The surface that the binder covered was a largely helical face of a transmembrane protein from Nitrosomonas, bordered by strands and loops. All structures and effects here were predicted by computer, and none was confirmed by experiment.

Target sequence: MVFLYTKPNLQVIRRSCRKIWLLLKSKYAILDFKNKLLIYFKEKILFYLVLRALSSLLILSYSPLAYAEQPTEYRMKVAFLYNFAAYTKWPDRQGQDLNLCIYGEDPFGEHLQHLQQKKINGYEIIIQYTKNINDLSNCQMIFITRSVIGNLDDIITLSHEKPILTVADTPGAASQGIMLNMAVKEGKITFEANVITAKKSGLRLSSQLLRFASKVYQ

Starting binder, a 92-residue minibinder: MDDELIEFFYEAIVAIASADDKEEREELYQMVIEILKELLDEDDDDDESVEDILDKIGFLGNVASVFSGDSDNSKMRKAIARMKRKIRKYIE

The two are predicted to dock like this:
Amino acid sequence: MVFLYTKPNLQVIRRSCRKIWLLLKSKYAILDFKNKLLIYFKEKILFYLVLRALSSLLILSYSPLAYAEQPTEYRMKVAFLYNFAAYTKWPDRQGQDLNLCIYGEDPFGEHLQHLQQKKINGYEIIIQYTKNINDLSNCQMIFITRSVIGNLDDIITLSHEKPILTVADTPGAASQGIMLNMAVKEGKITFEANVITAKKSGLRLSSQLLRFASKVYQ
Amino acid sequence: MDDELIEFFYEAIVAIASADDKEEREELYQMVIEILKELLDEDDDDDESVEDILDKIGFLGNVASVFSGDSDNSKMRKAIARMKRKIRKYIE
């Protein structure tokens, strides 16, 4: 009578979870387990979100709004740049540093500081800023800003000659050959991936990265 | 379906990214780690679609680690890896 009836709550939970997991292959059959998970996550996360919202309300009543209009979007995009590098494999690894080049007018500002103390697979991230395309040949990763999107053909040519990960956030950039293009849809960061261009450059985008992409050119 | 769980983790990451205080970001990040551990320790049933959900959560968790003191996201990676090992055992 030990495992069947000595812990009835645990056995009910295991049965429900196993059934839900077996039915995750079906879009519509995981309702009971999914509802329990959603309630559990909702209560913990919602409590923190409510406390944060209440704190922000108090601060807003005392502080004039010199606050940046969209700090969360740019912070999130910076964190996605980290992931793009972390989930990409370069064919020849001699240096210990990853040169991330911001090409054009820097849209990130202070938010890039979140990367300067991070490592990717043991590499340190070195952030470089340039408006000169001739400086880009030393980069492992380039963020092509909207200010220089008119030079796209030159960047694509460079990436065919060297294993340089190209990233943008300009609509249509992925279909034009940029390897990873970020967008904001309904307040969330999404991205498109161009595996054709990445393969031509000798880069490998992991399947884990591609599963999160909203569209994959391949 | 799977989107609702991913949505919860995305909202949690937005809360971390929106927090102004470094210590608050660390506390929220640790809460996400503990929720992930608690959820996965309760049920290890075999399902390939669960591994796909965990890969997406791992991607989002790595995004969140940028805002924490977890300099190489080692805590998040260890939690996800432990969960995947448990699932592989039950798939076999």
């Amino acid at each position: 009578m030990v495992f069947l009836y000595t812990k009835p709550n645990l056995q009910v939970i295991r049965r429900s979870c196993r059934k839900i997991w077996l039915l995750l292959k079906s879009k519509y059959a995981i309702l009971d387990f999914k509802n329990k998970l959603l309630i559990y996550f909702k209560e913990k996360i919602l409590f923190y979100l409510v406390l944060r919202a209440l704190s922000s309300l108090l601060i807003l009543s005392y502080s004039p709004l010199a606050y940046a209009e969209q700090p969360t979007e740019y912070r999130m995009k910076v964190a996605f740049l980290y992931n793009f590098a972390a989930y990409t494999k370069w064919p020849d690894r001699q240096g210990q540093d990853l040169n991330l080049c911001i090409y054009g007018e820097d849209p990130f500002g202070e938010h890039l500081q979140h990367l300067q103390q991070k490592k990717i697979n043991g590499y340190e991230i070195i952030i470089q800023y340039t408006k000169n395309i001739n400086d880009l040949s030393n980069c492992q990763m380039i963020f092509i800003t909207r200010s220089v999107i008119g030079n796209l053909d030159d960047i694509i040519t460079l990436s065919h000659e060297k294993p340089i990960l190209t990233v943008a956030d300009t609509p249509g950039a992925a279909s034009q050959g940029i390897m990873l293009n970020m967008a904001v849809k309904e307040g969330k960061i999404t991205f498109e991936a161009n595996v054709i261009t990445a393969k031509k450059s000798g880069l490998r985008l992991s399947s884990q990265l591609l599963r999160f992409a909203s569209k994959v050119y391949q | 379906m799977d989107d609702e769980l991913i949505e919860f983790f995305y909202e949690a990451i937005v809360a971390i990214a929106s927090a102004d205080d470094k210590e608050e970001r660390e506390e929220l990040y640790q809460m996400v780690i503990e929720i992930l551990k608690e959820l996965l320790d309760e049920d290890d049933d075999d399902d390939e679609s669960v591994e796909d959900i965990l890969d997406k959560i791992g991607f989002l968790g790595n995004v969140a680690s940028v805002f924490s003191g977890d300099s190489d996201n080692s805590k998040m990676r260890k939690a996800i890896a432990r969960m995947k090992r448990k699932i592989r055992k039950y798939i076999e």

Each variant was built on the best design so far, the parent, and compared with it. The starting binder could not be placed reliably on the target.

## Variant 1: L28M, G58N

Binder Leu28 in helix 2 and Gly58 in helix 3 had no known contacts. With L28M and G58N, predicted affinity decreased. The binder's placement stayed uncertain, leaving the drop unexplained, and both mutations were discarded.

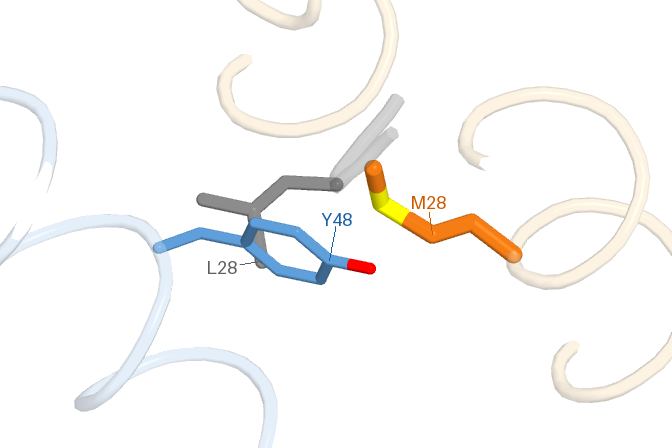
L28M near target Tyr48, with the old side chain gray, the new one orange and the target blue. In every panel, a dashed line is a polar contact in that particular model; the text follows the consensus of the predictions, so the two can differ.

## Variant 2: Y10E, F59Y

Binder Tyr10 in helix 1 and Phe59 in helix 3 likewise lacked defined partners. In the Y10E/F59Y variant, modelled binding was weaker than in the parent. Both replacements were more polar, but no dependable complex showed whether that mattered. The parent stayed.

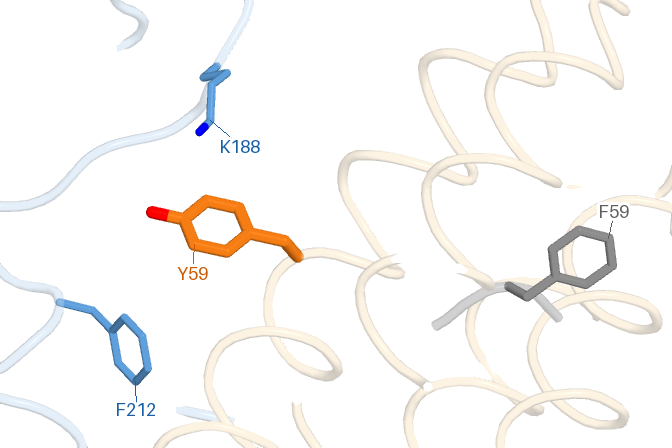
F59Y with target Lys188 and Phe212.

## Variant 3: G58D

G58D alone put an acid at binder Gly58, still without a known partner. The predicted direction of binding was downward. No trustworthy structure explained why, and glycine was kept.

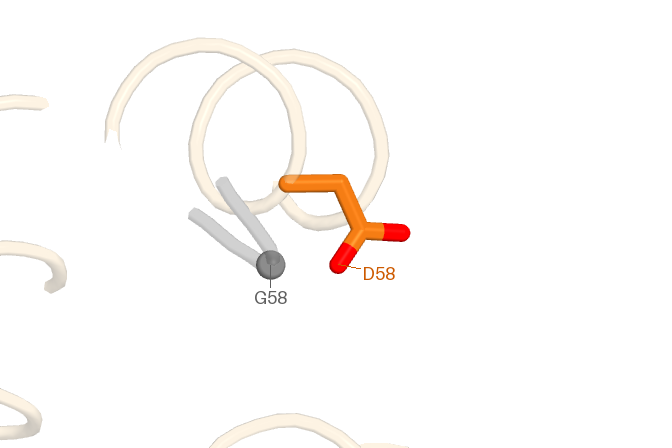
G58D, with no target residue near enough to draw.

## Variant 4: F9W, Y10H, E26L

Binder Phe9 and Tyr10 in helix 1 and Glu26 in helix 2 had no assignable contacts. Predicted affinity after F9W, Y10H and E26L stood above the parent's, and this variant became the parent. A defined complex emerged, with Trp9 against target Phe212, His10 against target Lys188 and Leu26 making no lasting contact. The broad tryptophan ring may have supplied an anchor, though the mutations were not separated.

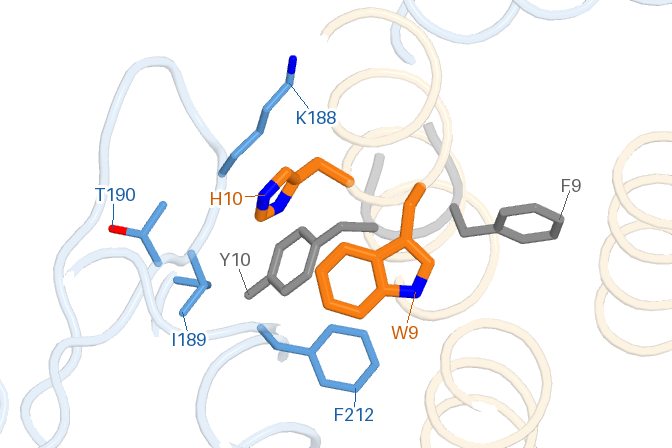
F9W and Y10H with target Lys188, Ile189, Thr190 and Phe212.

## Variant 5: G58M, V66N

In helix 3, binder Gly58 grazed target Tyr87, and Val66 rested on target Tyr82 and Leu115. Computed against the parent, G58M with V66N was strongly negative for binding and was rejected. The complex lost its definition. A polar amide probably suited valine's hydrophobic site poorly, although methionine's bulk may also have contributed.

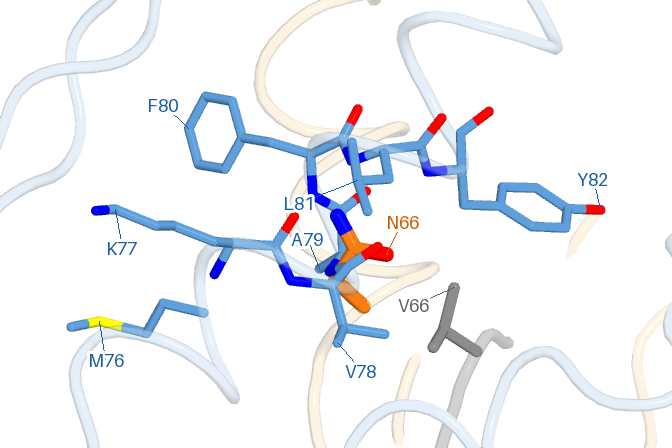
V66N with target Val78, Ala79 and Tyr82.

## Variant 6: I6R, S65I

Binder Ile6 in helix 1 had no stable partner, while Ser65 in helix 3 made a backbone hydrogen bond to target Lys118. With I6R and S65I, expected affinity increased greatly, and both were carried forward. The binder shifted: Ile65 kept that bond and lay against target Tyr82, and binder Val66 gained a backbone hydrogen bond to Lys118. Arg6 had no steady partner, so covering the tyrosine ring with a hydrophobic side chain was the likelier, though unproven, cause.

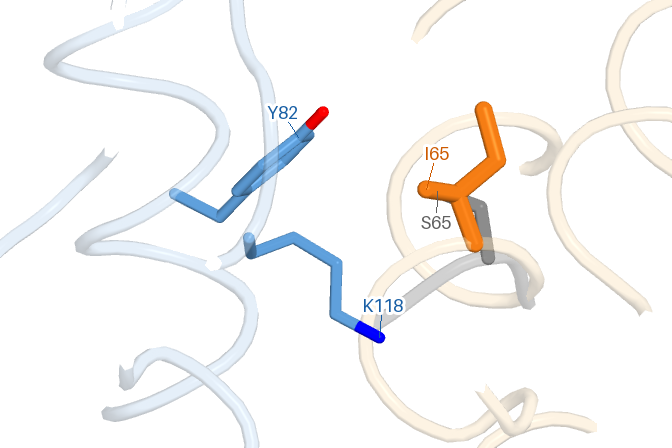
S65I with target Tyr82 and Lys118.

## Variant 7: I13V, K56V, I80L

Binder Ile13 in helix 1 lay on target Phe80, Lys56 in helix 3 lay on target Phe212, and Ile80 in helix 4 had no consistent contact. In the I13V/K56V/I80L variant, modelled binding was stronger, making it the parent.

Val13 only brushed Phe80, Val56 stayed on Phe212, and Leu80 remained unengaged. As the binder moved, its Trp9 reached Phe80, Met1 met Phe212, and Arg6 hydrogen-bonded to the backbone of target Arg211. Shorter, uncharged side chains may have let the helices settle around the phenylalanines, but no single mutation could be credited.

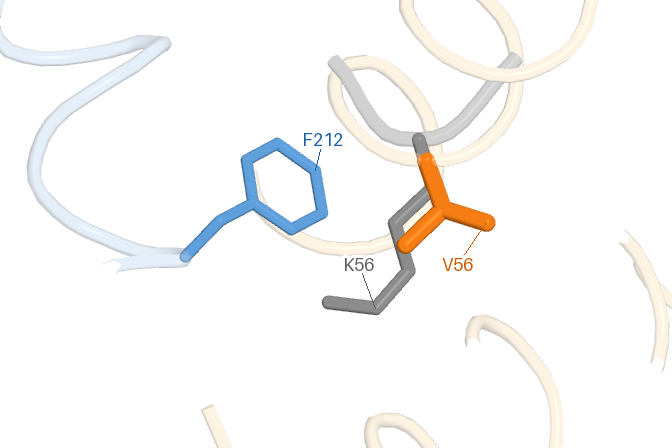
K56V with target Phe212.

## Variant 8: D46E, V63Q, I65P

Binder Asp46 sat in a loop without a regular partner; in helix 3, Val63 touched target Ala79 and Ile65 touched target Tyr82. For D46E, V63Q and I65P, predicted binding went sharply downward, and the parent stayed.

Glu46 found no partner, while Gln63 and Pro65 retained their neighbours. The shifted binder gained contacts with target Met76, Lys188 and Tyr87, but lost Asp55's packing on target Gln208, Asn62's packing on Asn83 and Val66's bond to Lys118. Proline may have distorted helix 3, and glutamine may have been too long and polar beside Ala79.

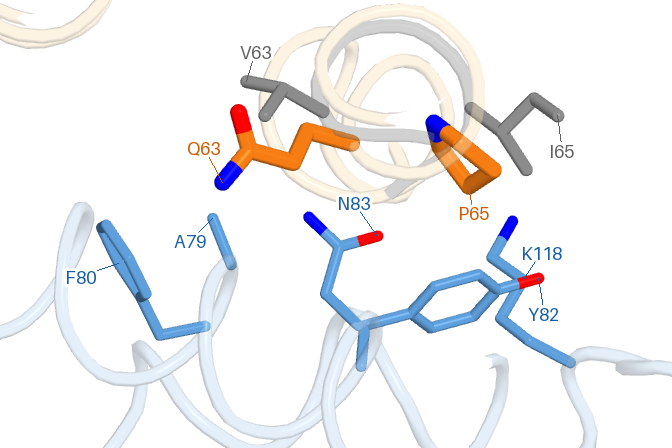
V63Q and I65P with target Ala79, Tyr82, Asn83 and Lys118.

## Variant 9: F59A

Binder Phe59 in helix 3 nestled among target Phe80, Asn83 and Phe212. Computed affinity after F59A stood far below the parent's, so phenylalanine was retained. The binder no longer docked convincingly, probably because a methyl group could not fill the ring's space.

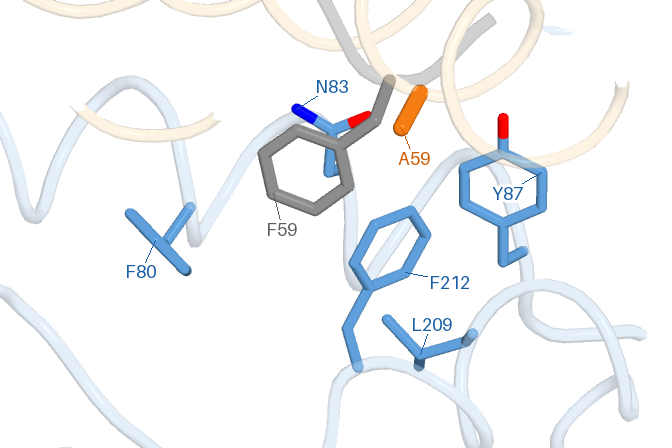
F59A with target Phe80, Asn83 and Phe212.

## Variant 10: V56I

Binder Val56 leaned on target Phe212. Computed against the parent, V56I was about flat for binding and was not adopted. Isoleucine kept the contact, suggesting that either branched side chain sufficed. A shift brought binder Met1 onto target Arg211, and binder Ser18 and Asp20 into polar contacts with target Arg52, without evident benefit.

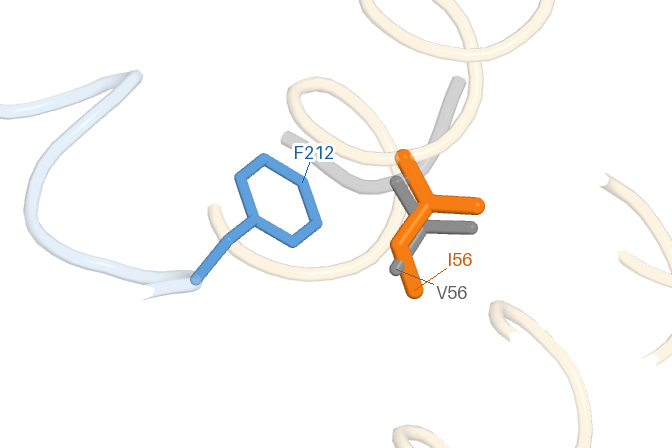
V56I with target Phe212.

## Variant 11: D43N

Binder Asp43 in helix 2 had no persistent target contact. With D43N, predicted affinity increased, and the variant became the parent. Asn43 had no partner either, and the repositioned binder lost a hydrogen bond from its Arg77 to the backbone of target Lys119. Removing a charge from an acidic stretch may have helped indirectly; the contacts did not explain the gain.

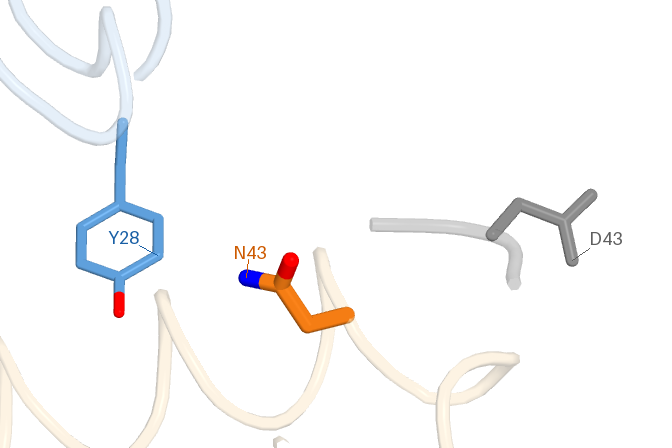
D43N near target Tyr28.

## Variant 12: G58D

Binder Gly58 lay at the edge of target Tyr87. In this G58D variant, modelled binding was about as strong as in the parent, which was kept. Asp58 also only skimmed Tyr87, while a shift let binder Arg77 hydrogen-bond to target Tyr82 and the Lys119 backbone. The same mutation had been unfavorable in the starting binder, so its effect apparently depended on context.

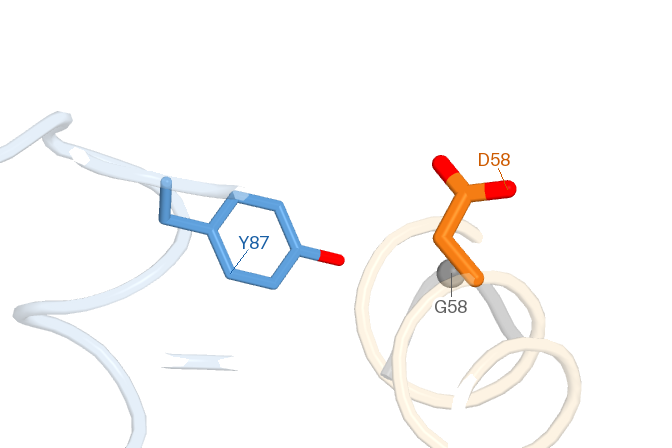
G58D with target Tyr87.

## Variant 13: E24I

Binder Glu24 in helix 2 lightly touched target Tyr48. For E24I, the predicted direction of binding was downward, and glutamate stayed. Ile24 held no contact, and the binder moved, setting its Ile35 on target Ser16 and Ile20 and pairing its Glu38 with target Lys19. These additions did not account for the decline.

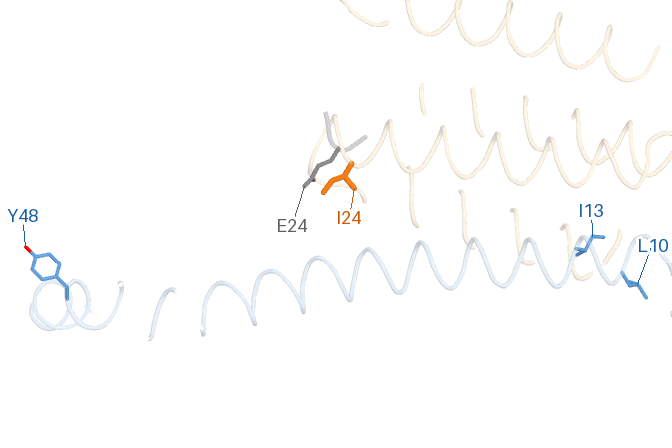
E24I with target Leu10, Ile13 and Tyr48.

## Variant 14: V63E

Binder Val63 sat against target Ala79. Expected affinity after V63E stood far below the parent's, and the mutation was dropped. No reliable complex remained. Together with the earlier glutamine variant, this suggested that the small nonpolar site tolerated long polar side chains poorly.

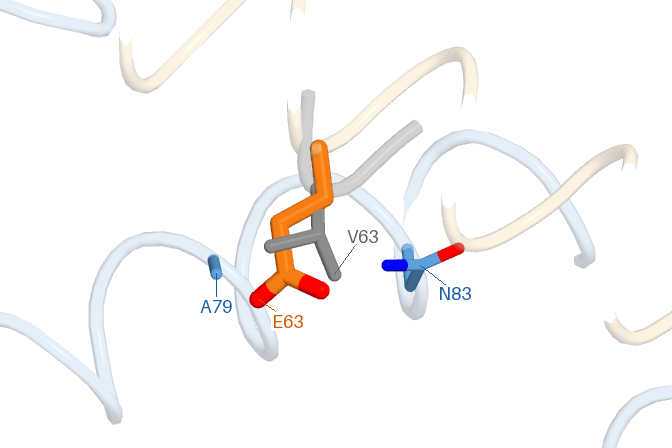
V63E with target Ala79 and Asn83.

## Variant 15: R6Y, F8E, E27N

Binder Arg6 hydrogen-bonded to the backbone of target Arg211 and Phe212; Phe8 in helix 1 and Glu27 in helix 2 had no steady partners. Computed against the parent, R6Y with F8E and E27N was strongly negative for binding and was discarded. The placement became uncertain. Tyrosine probably could not reproduce arginine's bonds, though losing Phe8 might also have loosened the binder's fold.

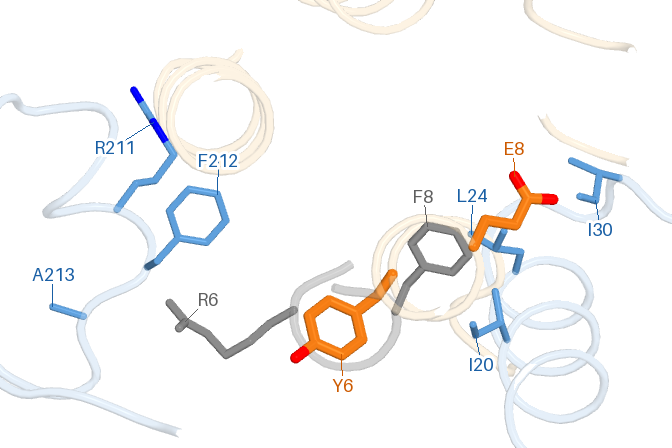
R6Y and F8E with target Ile30, Arg211, Phe212 and Ala213.

## Variant 16: E11K, L39N, N62D

Binder Glu11 in helix 1 formed a salt bridge with target Lys188, and Leu39 in helix 2 had no lasting contact. Asn62 in helix 3 touched target Tyr82 and hydrogen-bonded to target Asn83. With E11K, L39N and N62D, predicted affinity decreased steeply, so the parent stayed. The docking became unreliable. Charge repulsion at Lys188, loss of an amide donor beside Asn83 or a weakened binder core could each have contributed.

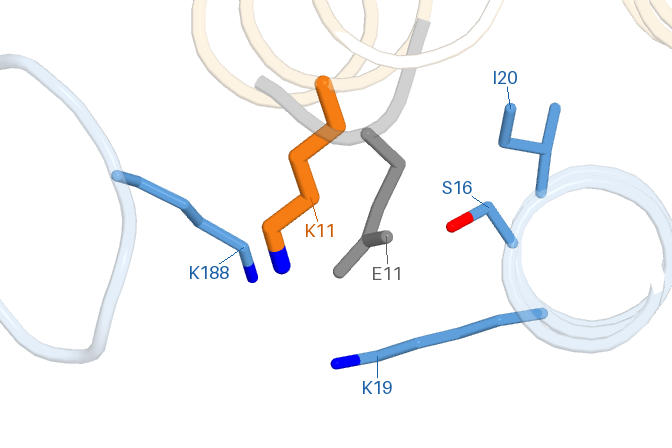
E11K with target Lys19 and Lys188.

## Variant 17: E4S, D20G, F59L

Binder Glu4 in helix 1 and Asp20 in a loop lacked stable partners, while Phe59 contacted target Phe80, Asn83 and Phe212. In the E4S/D20G/F59L variant, modelled binding was much weaker, and the parent was retained.

Ser4 and Gly20 stayed unengaged, and Leu59 no longer reached Phe80. The binder shifted, its His10 bonding to the target Ile189 backbone and its Asn73 meeting target Lys118, while Arg6 lost its bond to Phe212. As with alanine, the missing ring was a plausible cause, though not isolated here.

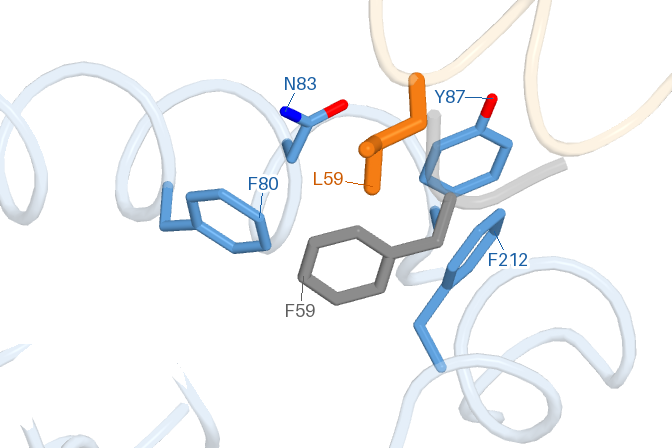
F59L with target Phe80, Asn83, Tyr87 and Phe212.

## What the predictions favored

The best design was variant 11, carrying I6R, F9W, Y10H, I13V, E26L, D43N, K56V, S65I and I80L. Its interface was modelled with confidence, and its predicted binding far exceeded that of the start.

Final binder: MDDELREFWHEAVVAIASADDKEERLELYQMVIEILKELLDENDDDDESVEDILDVIGFLGNVAIVFSGDSDNSKMRKALARMKRKIRKYIE

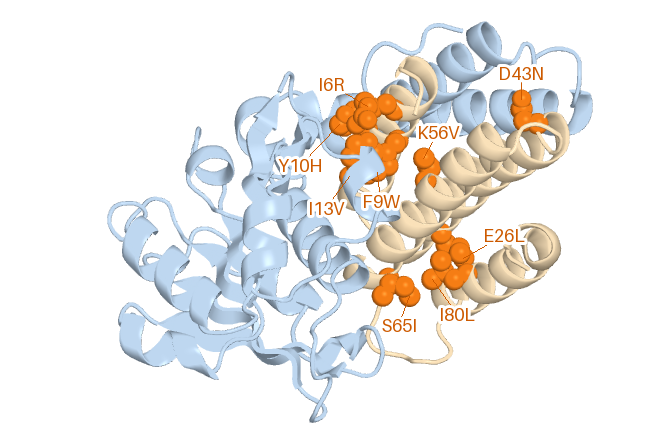
The final complex, with the target pale blue, the binder pale orange and mutated side chains as orange spheres.

The predictions favored a hydrophobic centre: binder Phe59 and Trp9 against target Phe80 and Phe212, with valine or isoleucine at position 56. Further along helix 3, they favored compact Val63 on target Ala79, and nonpolar Ile65 and Val66 on target Tyr82.

Polar contacts surrounded this centre. Binder Arg6 bonded to the target backbone at Arg211 and Phe212, Asn62 to Asn83, and the Ser68 backbone to Lys118. Binder Glu7 and Glu11 paired with target Lys188, and Glu51, Asp52 and Asp55 with Arg211, although none of these was tested alone.

Single mutations argued most clearly against shrinking Phe59 to alanine or placing an acid at position 63. Combined mutations also cautioned against proline at 65, a polar residue at 66, replacing Arg6 or Asn62, and a positive charge facing Lys188. Extra peripheral contacts did not by themselves improve predicted binding.